Recognition of a heavy-metal-associated domain by an antibody Fv

The target was a heavy-metal-associated domain-containing protein from Anaerolineaceae: MNKTYTIPNIHCQHCVHTVKMELEGIEGVEKINVDLNTKKASVTFNPPEVEQTILKTLTEIGYPAES

The starting antibody Fv had these heavy-chain and light-chain sequences: VH: QVQLPESGPRLVKPSETLSLTCSVSGESISKPLRRWTWIRQHPGKGLEWIGNIFRGGNALYSPSLKTRLTISIDTSKNQFYLRLNSATAADTAVYYCARYLLMGDPDSDGYEVFDVWGQGTTVTVSS VL: DIVMTQSPLSLPVTPGEPASISCRSSQSVVDSNGVSLLDWYLQKPGQSPQLLIYLASNRASGVPDRFSGSGSGTYFTLKISRVEAEDVGVYYCMQNLDRLFTFGQGTKVEIK

This is the structural model for those sequences.
Amino acid sequence: MNKTYTIPNIHCQHCVHTVKMELEGIEGVEKINVDLNTKKASVTFNPPEVEQTILKTLTEIGYPAES
Amino acid sequence: QVQLPESGPRLVKPSETLSLTCSVSGESISKPLRRWTWIRQHPGKGLEWIGNIFRGGNALYSPSLKTRLTISIDTSKNQFYLRLNSATAADTAVYYCARYLLMGDPDSDGYEVFDVWGQGTTVTVSS
Amino acid sequence: DIVMTQSPLSLPVTPGEPASISCRSSQSVVDSNGVSLLDWYLQKPGQSPQLLIYLASNRASGVPDRFSGSGSGTYFTLKISRVEAEDVGVYYCMQNLDRLFTFGQGTKVEIK
């Protein structure tokens, strides 16, 4: 499954590294790309239930995704 | 202040499983931006990365070892583990646990380093 | 798999003289931001490794300014401007591109 999240709190390269490192650590996440300019994270993951962990992690680290 | 003592059997018989524990003290293993890492050093030779595990349970393994290797984490015990199946004499080494950490100020690019290492534990695989 | 090759593997030195260690990667270790993901570690006798240089050229906290790193892409150099007795040990380069780590073979620096 592939989804793109808008993360308004991304504003620096350190932010990008933070989001990348934490999402890559989730079991089931296969690929991630975080773009500073668009503030978007594109995530490939399997199974679909992994999305719940992705969204929870983003909130916990201070980078909640927009609905 | 963070310490990473390694523990486990020092002698393992060939074909048996090598099992080690890293006990993390001085911080929670569930803190973000860490990879809890195993690295080994063969007698008279260099360092070899074995693999690491994130707080969420995802593990990355050295391609040369991945078919025999399991790394796991228990956040309630503040520990992570190495399990290497089908041990051979080539697995004789000093085994280190290490913390891989994203560092740097918020206005910097950040950088990731092994900043804390355990003391190392020697494991011998021998009949 | 990125192979890191160090030269020399053994480096006997005279105190007060310079020393130089090279590290070559089998492919570029530059990330998408143009940063070389190359670190240097020192393992002193009887000790665990410790960080010396990060991102090719930055000294870690507490590392004396006689240590300097340089290079980019596939070729990197660690220099000690004036070797001291406390600088003995094994020096390792390490790359971290794509989150799979590989170390060089190590360079043993010892006083002759």

The site centered on the target's helical stretch from Gln13 to Gly25, with neighboring loops and strands. At the start, heavy-chain Leu33, Tyr100 and Leu102 lay along the helix, while heavy-chain Arg35 and Arg55 formed salt bridges with target Glu24 and Glu22, respectively.

All structures and binding effects described here were computed, not measured. Residues are numbered sequentially along each chain, not by an antibody convention. Each variant was made from the best design so far, called the template, and compared with it.

The first variant changed light-chain valine 35 to isoleucine, at a CDR-L1 position with no stable target contact. The predicted effect was neutral, and the template stayed. Isoleucine only grazed target Gln13, and light-chain Ser32 gained a hydrogen bond to the target's Val34 backbone, apparently too little to matter.

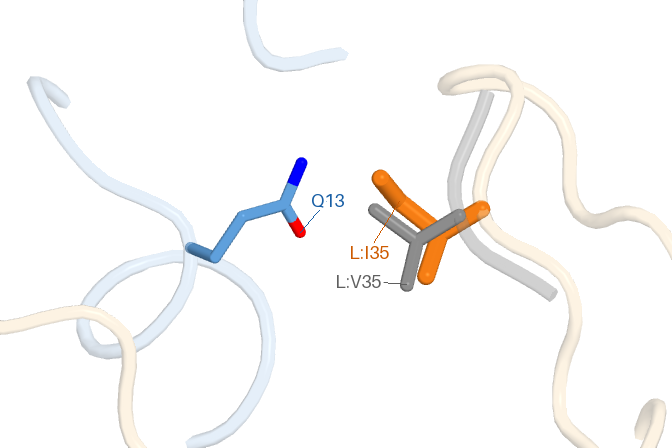
Light-chain valine 35 to isoleucine near target Gln13, overlaid on the variant's pose, with the old side chain gray, the new one orange and the target blue. The close-ups each come from a single predicted structure, whose polar contacts are dashed; the text counts only contacts that most of the models share.

In CDR-H3, heavy-chain proline 106 to leucine replaced a residue that brushed target Cys12 and His14. Computed binding held level, and proline was kept. Leucine also reached target Cys15 and Tyr63, but probably too loosely to bury much of its nonpolar surface.

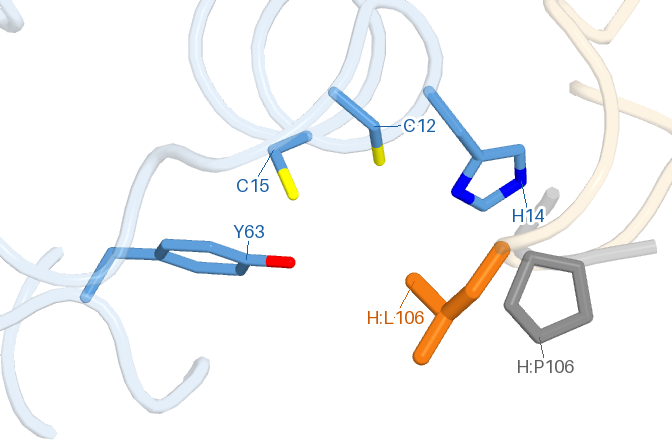
Heavy-chain proline 106 to leucine, with target Cys12, His14, Cys15 and Tyr63.

Heavy-chain arginine 55 to tyrosine was paired with light-chain asparagine 33 to aspartate. The arginine had formed a salt bridge with target Glu22, and the asparagine had lightly touched target Gln13. The pair was inferior by the score and was dropped. Tyrosine offered Glu22 a hydrogen bond without a complementary charge, and aspartate found no stable partner. Either change could have been responsible.

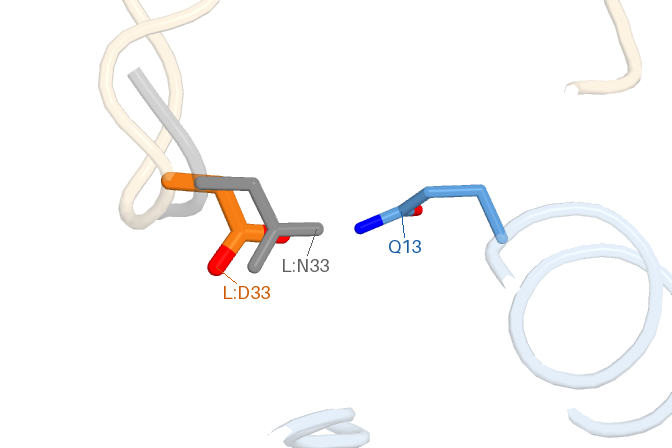
Light-chain asparagine 33 to aspartate near target Gln13, overlaid on the variant's pose.

Another variant combined heavy-chain phenylalanine 54 to arginine and asparagine 58 to lysine in CDR-H2. Phenylalanine had rested on target Gly25, while asparagine had bonded to the target's Glu24 backbone and lain against Gly25 through Glu27. The predicted effect was negligible, so neither was adopted. The pose shifted, and the new arginine formed a salt bridge with target Glu22, but heavy-chain Arg35 lost its bridge to Glu24 and heavy-chain Tyr100 left Met21. Gains and losses seem to have cancelled.

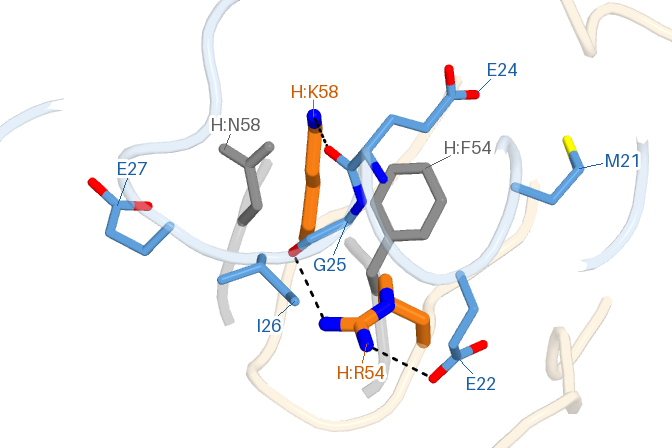
Heavy-chain phenylalanine 54 to arginine and asparagine 58 to lysine, with target Met21, Glu22 and Glu24 through Glu27.

Heavy-chain arginine 34 to isoleucine altered a CDR-H1 residue that skimmed target Met21. Computed binding hardly moved, and the template was retained. Isoleucine touched Met21 just as faintly, suggesting that the positive charge here contributed little.

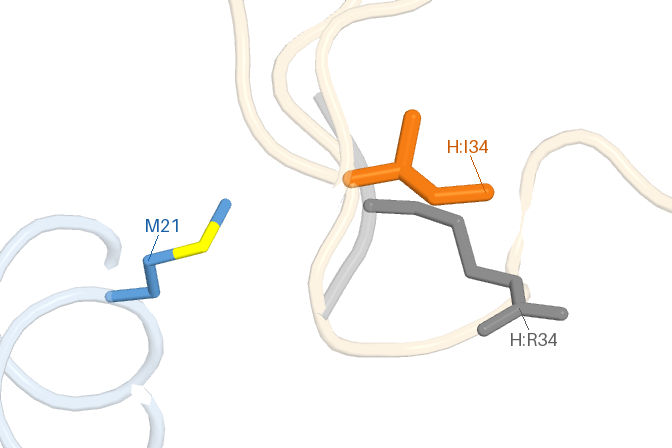
Heavy-chain arginine 34 to isoleucine beside target Met21.

In the same loop, heavy-chain proline 32 to aspartate changed a residue in marginal contact with target Glu22. The mutation was predicted to boost binding, and this variant became the template. The local contacts did not explain the gain, since aspartate placed a like charge near Glu22. In CDR-H3, however, heavy-chain Pro106 and Asp107 now lay against target His14 and His11, respectively. Removing the rigid proline may have let the antibody settle differently.

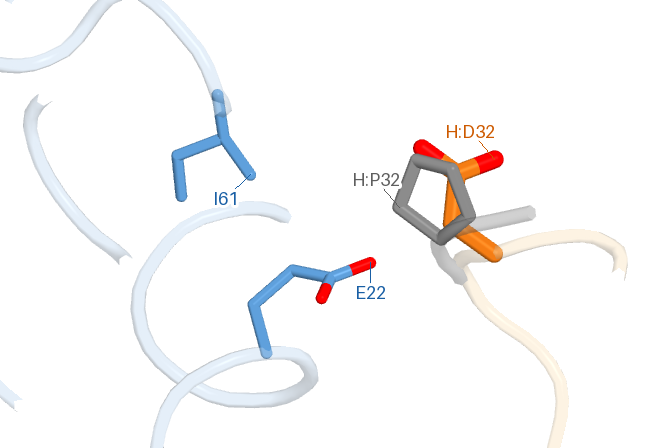
Heavy-chain proline 32 to aspartate, with target Glu22 and Ile61.

Heavy-chain aspartate 32 to proline, reversing that change near target Glu22, came together with heavy-chain glycine 110 to glutamate, where glycine had grazed target His14 and His17. Computed binding went down sharply, and the variant was discarded. Glutamate hydrogen-bonded to His14, but heavy-chain Gly104 lost its backbone bond to that residue, and packing by heavy-chain Tyr100 on target Met21 and Leu102 on target Thr18 disappeared. The reversal probably cost something, and the larger side chain may also have displaced CDR-H3.

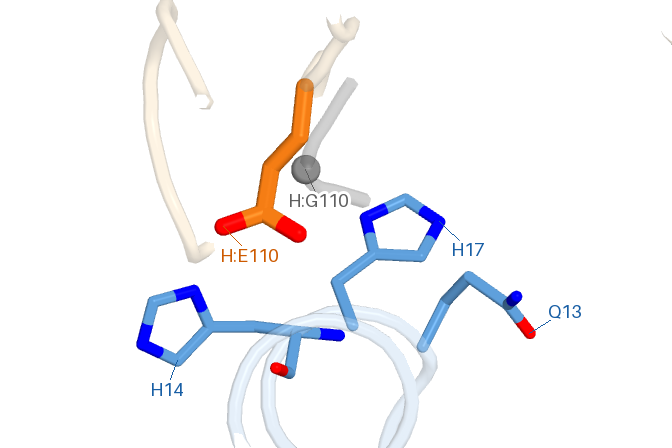
Heavy-chain glycine 110 to glutamate, with target Gln13, His14 and His17.

Heavy-chain glycine 104 to proline was tested alone, at the residue whose backbone hydrogen-bonded to target His14. It was computed to be unfavorable and was not kept. Proline made no lasting contact, and although heavy-chain Asp109 gained contacts with target Gln13 and His14, heavy-chain Leu102, Pro106 and Asp107 each lost an interaction. Proline lacks an amide hydrogen and restricts the backbone, either of which could have disturbed the loop.

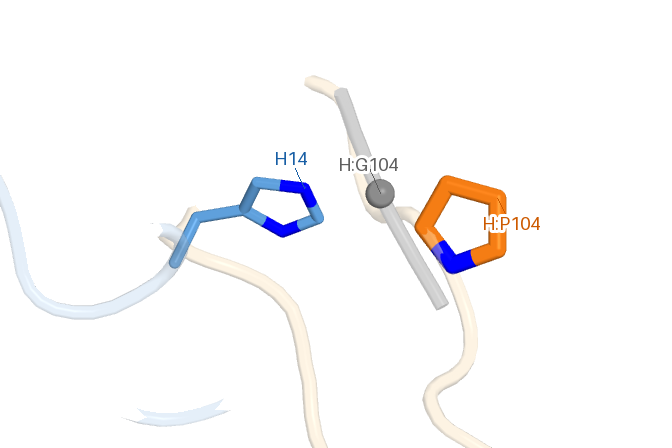
Heavy-chain glycine 104 to proline beside target His14.

Heavy-chain arginine 34 to phenylalanine accompanied light-chain aspartate 31 to serine. The old residues had only brushed target Met21 and Gln13, respectively. The predicted effect was strongly negative, and the template stood. The complex could no longer be modelled with confidence. Such faint contacts did not account for this, though either residue might have supported the shape of its loop.

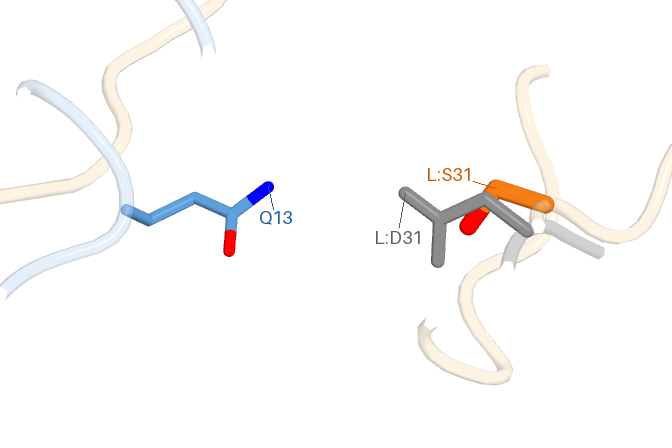
Light-chain aspartate 31 to serine near target Gln13, laid onto the template's pose.

Light-chain asparagine 33 to histidine was joined by light-chain arginine 99 to isoleucine. In this template, asparagine bonded to the target backbone at Val34 and Leu36, while arginine, in CDR-L3, lay against target Glu24 and bonded to the backbone at Val29 and Glu30. The variant was far inferior by the score and was set aside. No reliable pose emerged. Isoleucine has no side-chain hydrogen-bond donor and histidine differs from asparagine in shape, so both attachments may have been compromised.

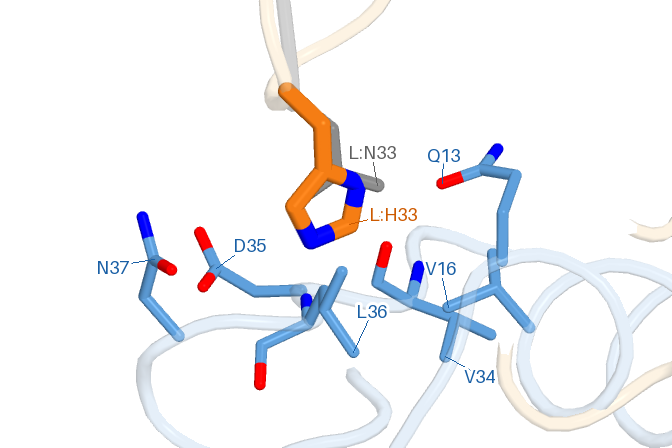
Light-chain asparagine 33 to histidine, laid onto the template's pose, with target Gln13, Val16 and Val34 through Asn37.

Heavy-chain phenylalanine 54 to isoleucine exchanged the ring covering target Glu24 and Gly25 for a branched side chain. It was predicted to diminish binding greatly, and phenylalanine stayed. Isoleucine reached only Gly25, and both the heavy-chain Arg35 salt bridge to Glu24 and the heavy-chain Leu33 backbone bond to Glu22 were lost. Glycine leaves a flat patch on the target, which a ring, or the long arginine tried earlier, probably covered better than a short branch.

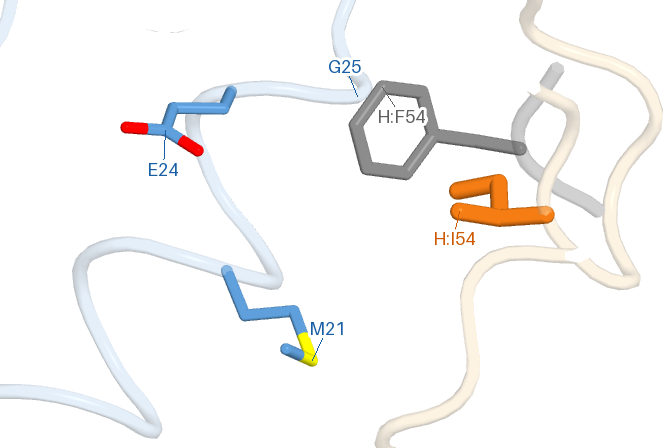
Heavy-chain phenylalanine 54 to isoleucine, with target Met21, Glu24 and Gly25.

Heavy-chain serine 108 to asparagine concerned a residue that met target His14 through a backbone-to-backbone hydrogen bond. Computed binding was essentially unchanged, and serine remained. Asparagine kept only a light touch on His14, and heavy-chain Asp107 let go of target His11, suggesting that these particular contacts were dispensable.

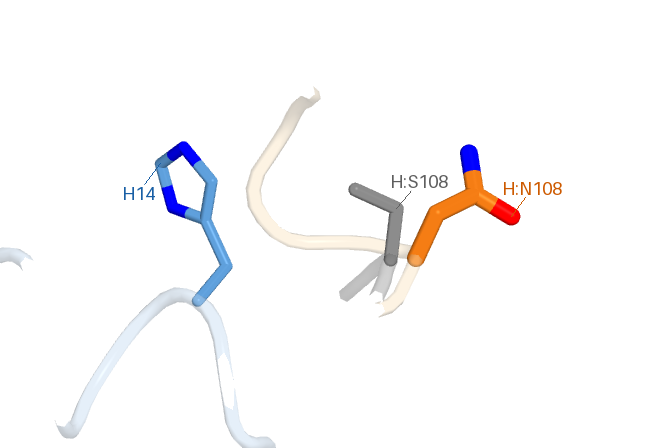
Heavy-chain serine 108 to asparagine beside target His14.

Heavy-chain tyrosine 100 to phenylalanine was combined with light-chain serine 32 to leucine. Tyrosine had rested on target Met21, and serine had hydrogen-bonded to target Asn33. The pair was computed to be favorable and became the template. Phenylalanine preserved the Met21 contact, leucine lay along the target strand at Asn33, Val34 and Asp35, and light-chain Val35 settled against target Gln13. Broader packing on the strand could explain the gain, as could a less polar ring beside methionine, since neither mutation was tested alone.

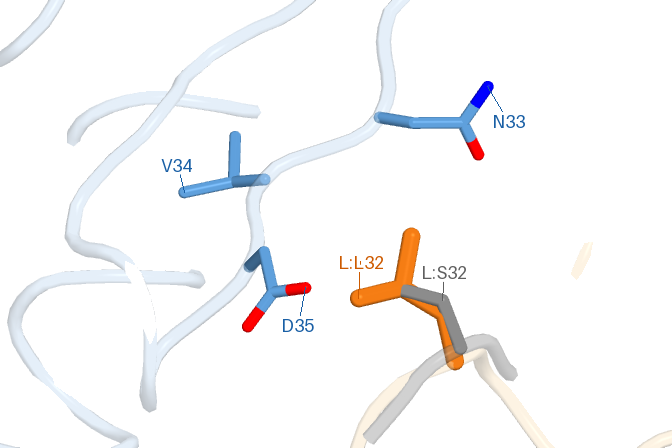
Light-chain serine 32 to leucine, with target Asn33, Val34 and Asp35.

Light-chain valine 35 to isoleucine was then repeated, with valine now resting on target Gln13. The predicted effect was again neutral, and valine was kept. Isoleucine made the same contact, so its extra carbon apparently added nothing useful.

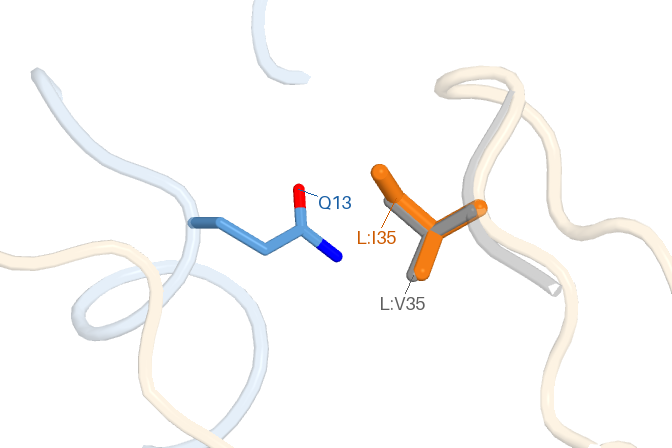
Light-chain valine 35 to isoleucine beside target Gln13.

Heavy-chain asparagine 58 to serine shortened a residue that bonded to the target backbone at Glu24 and Ile26 and lay against Gly25 through Glu27. The variant was equivalent by the score and was not adopted. Serine merely skimmed this stretch. The lost bonds may have been worth little because water can readily satisfy exposed backbone groups.

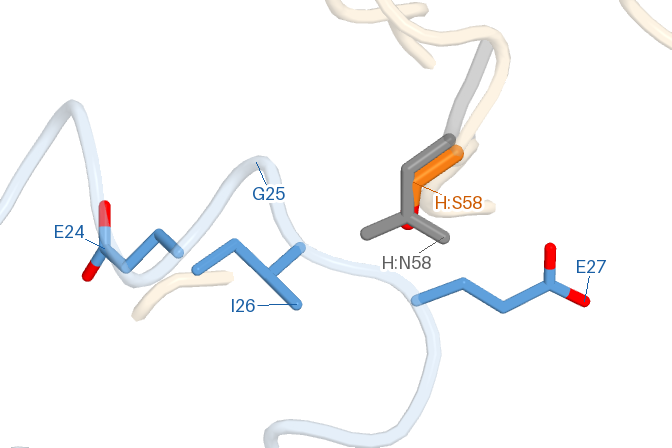
Heavy-chain asparagine 58 to serine, with target Glu24 through Glu27.

Heavy-chain arginine 34 to threonine came with light-chain aspartate 31 to leucine. Arginine still only grazed target Met21, whereas aspartate now hydrogen-bonded to target Gln13. Computed binding went down steeply, leaving the template in place. The pose again became uncertain. Since heavy-chain position 34 had tolerated isoleucine, loss of the light-chain aspartate was the likelier cause in both variants that altered this pair, although it was never isolated.

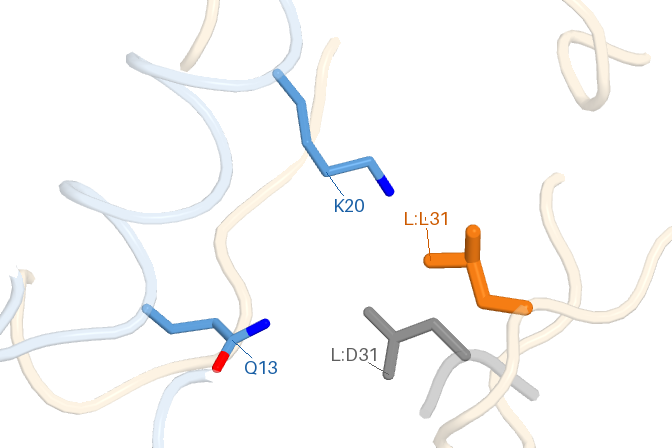
Light-chain aspartate 31 to leucine, laid onto the template's pose, with target Gln13 and Lys20.

Heavy-chain phenylalanine 54 to arginine was also tried with heavy-chain aspartate 107 to glycine. The ring had covered target Glu24 and Gly25, and aspartate had hydrogen-bonded to target His11. The predicted effect was negative, and both were rejected. Arginine again bridged to target Glu22, but heavy-chain Leu33 lost its hold on that residue, and glycine only brushed target Cys12. Competition for Glu22 or a looser CDR-H3 may have been responsible.

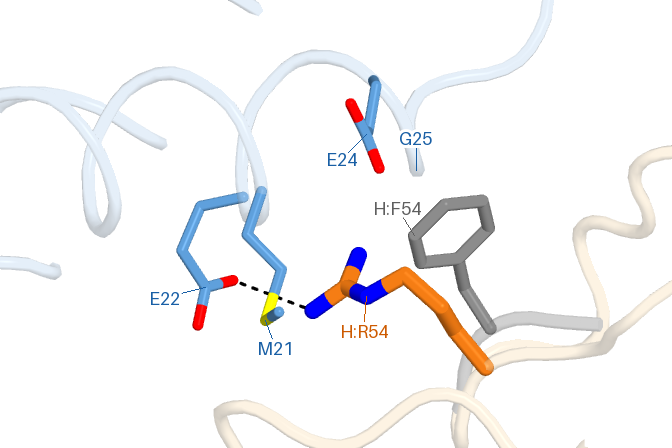
Heavy-chain phenylalanine 54 to arginine, with target Met21, Glu22, Glu24 and Gly25.

Heavy-chain arginine 35 to lysine altered the salt-bridge partner of target Glu24. Computed binding went up, and lysine was carried forward. It kept the bridge and also lay against target Met21, although the heavy-chain Leu33 backbone bond and Arg55 salt bridge to target Glu22 were lost. The slimmer side chain may have fitted better beside the methionine while supplying the same charge.

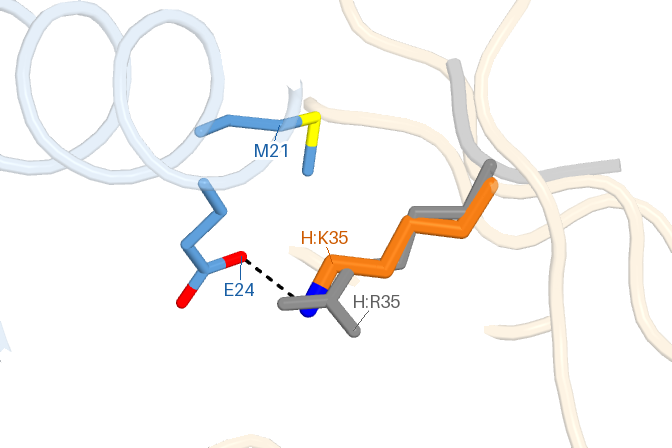
Heavy-chain arginine 35 to lysine, with target Met21 and Glu24.

That variant was the best overall, far superior to the start by the score and with a confidently predicted interface. It carried heavy-chain Asp32, Lys35 and Phe100 and light-chain Leu32.

Its sequences were: VH: QVQLPESGPRLVKPSETLSLTCSVSGESISKDLRKWTWIRQHPGKGLEWIGNIFRGGNALYSPSLKTRLTISIDTSKNQFYLRLNSATAADTAVYYCARFLLMGDPDSDGYEVFDVWGQGTTVTVSS VL: DIVMTQSPLSLPVTPGEPASISCRSSQSVVDLNGVSLLDWYLQKPGQSPQLLIYLASNRASGVPDRFSGSGSGTYFTLKISRVEAEDVGVYYCMQNLDRLFTFGQGTKVEIK

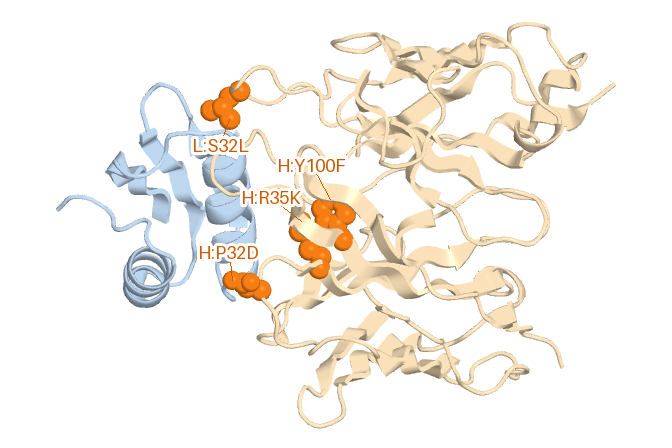
The final complex, with the target pale blue, the antibody pale orange and the side chains that differ from the start as orange spheres.

For this target, the predictions favored nonpolar packing along the helix, from heavy-chain Leu33 on Thr18 and Glu22, Leu102 on His14, His17 and Thr18, and Phe100 on Met21. They favored a positive charge at heavy-chain 35 facing target Glu24, preferably lysine, and an aromatic ring at heavy-chain 54 over target Gly25. Glycine at heavy-chain 104 suited the backbone approach to target His14, and aspartate was preferred to proline at heavy-chain 32, for reasons that remained unclear.

In the light chain, the favored design placed Leu32 on the target strand, with Asn33 and Arg99 bonding to target backbone and Asp31 retained, though evidence for all of these came from paired mutations. The predictions argued against isoleucine at heavy-chain 54 and proline at heavy-chain 104 and, less certainly, against glutamate at heavy-chain 110 or replacing those polar light-chain residues. Single substitutions at heavy-chain 34, 58, 106 and 108 and light-chain 35 made little computed difference.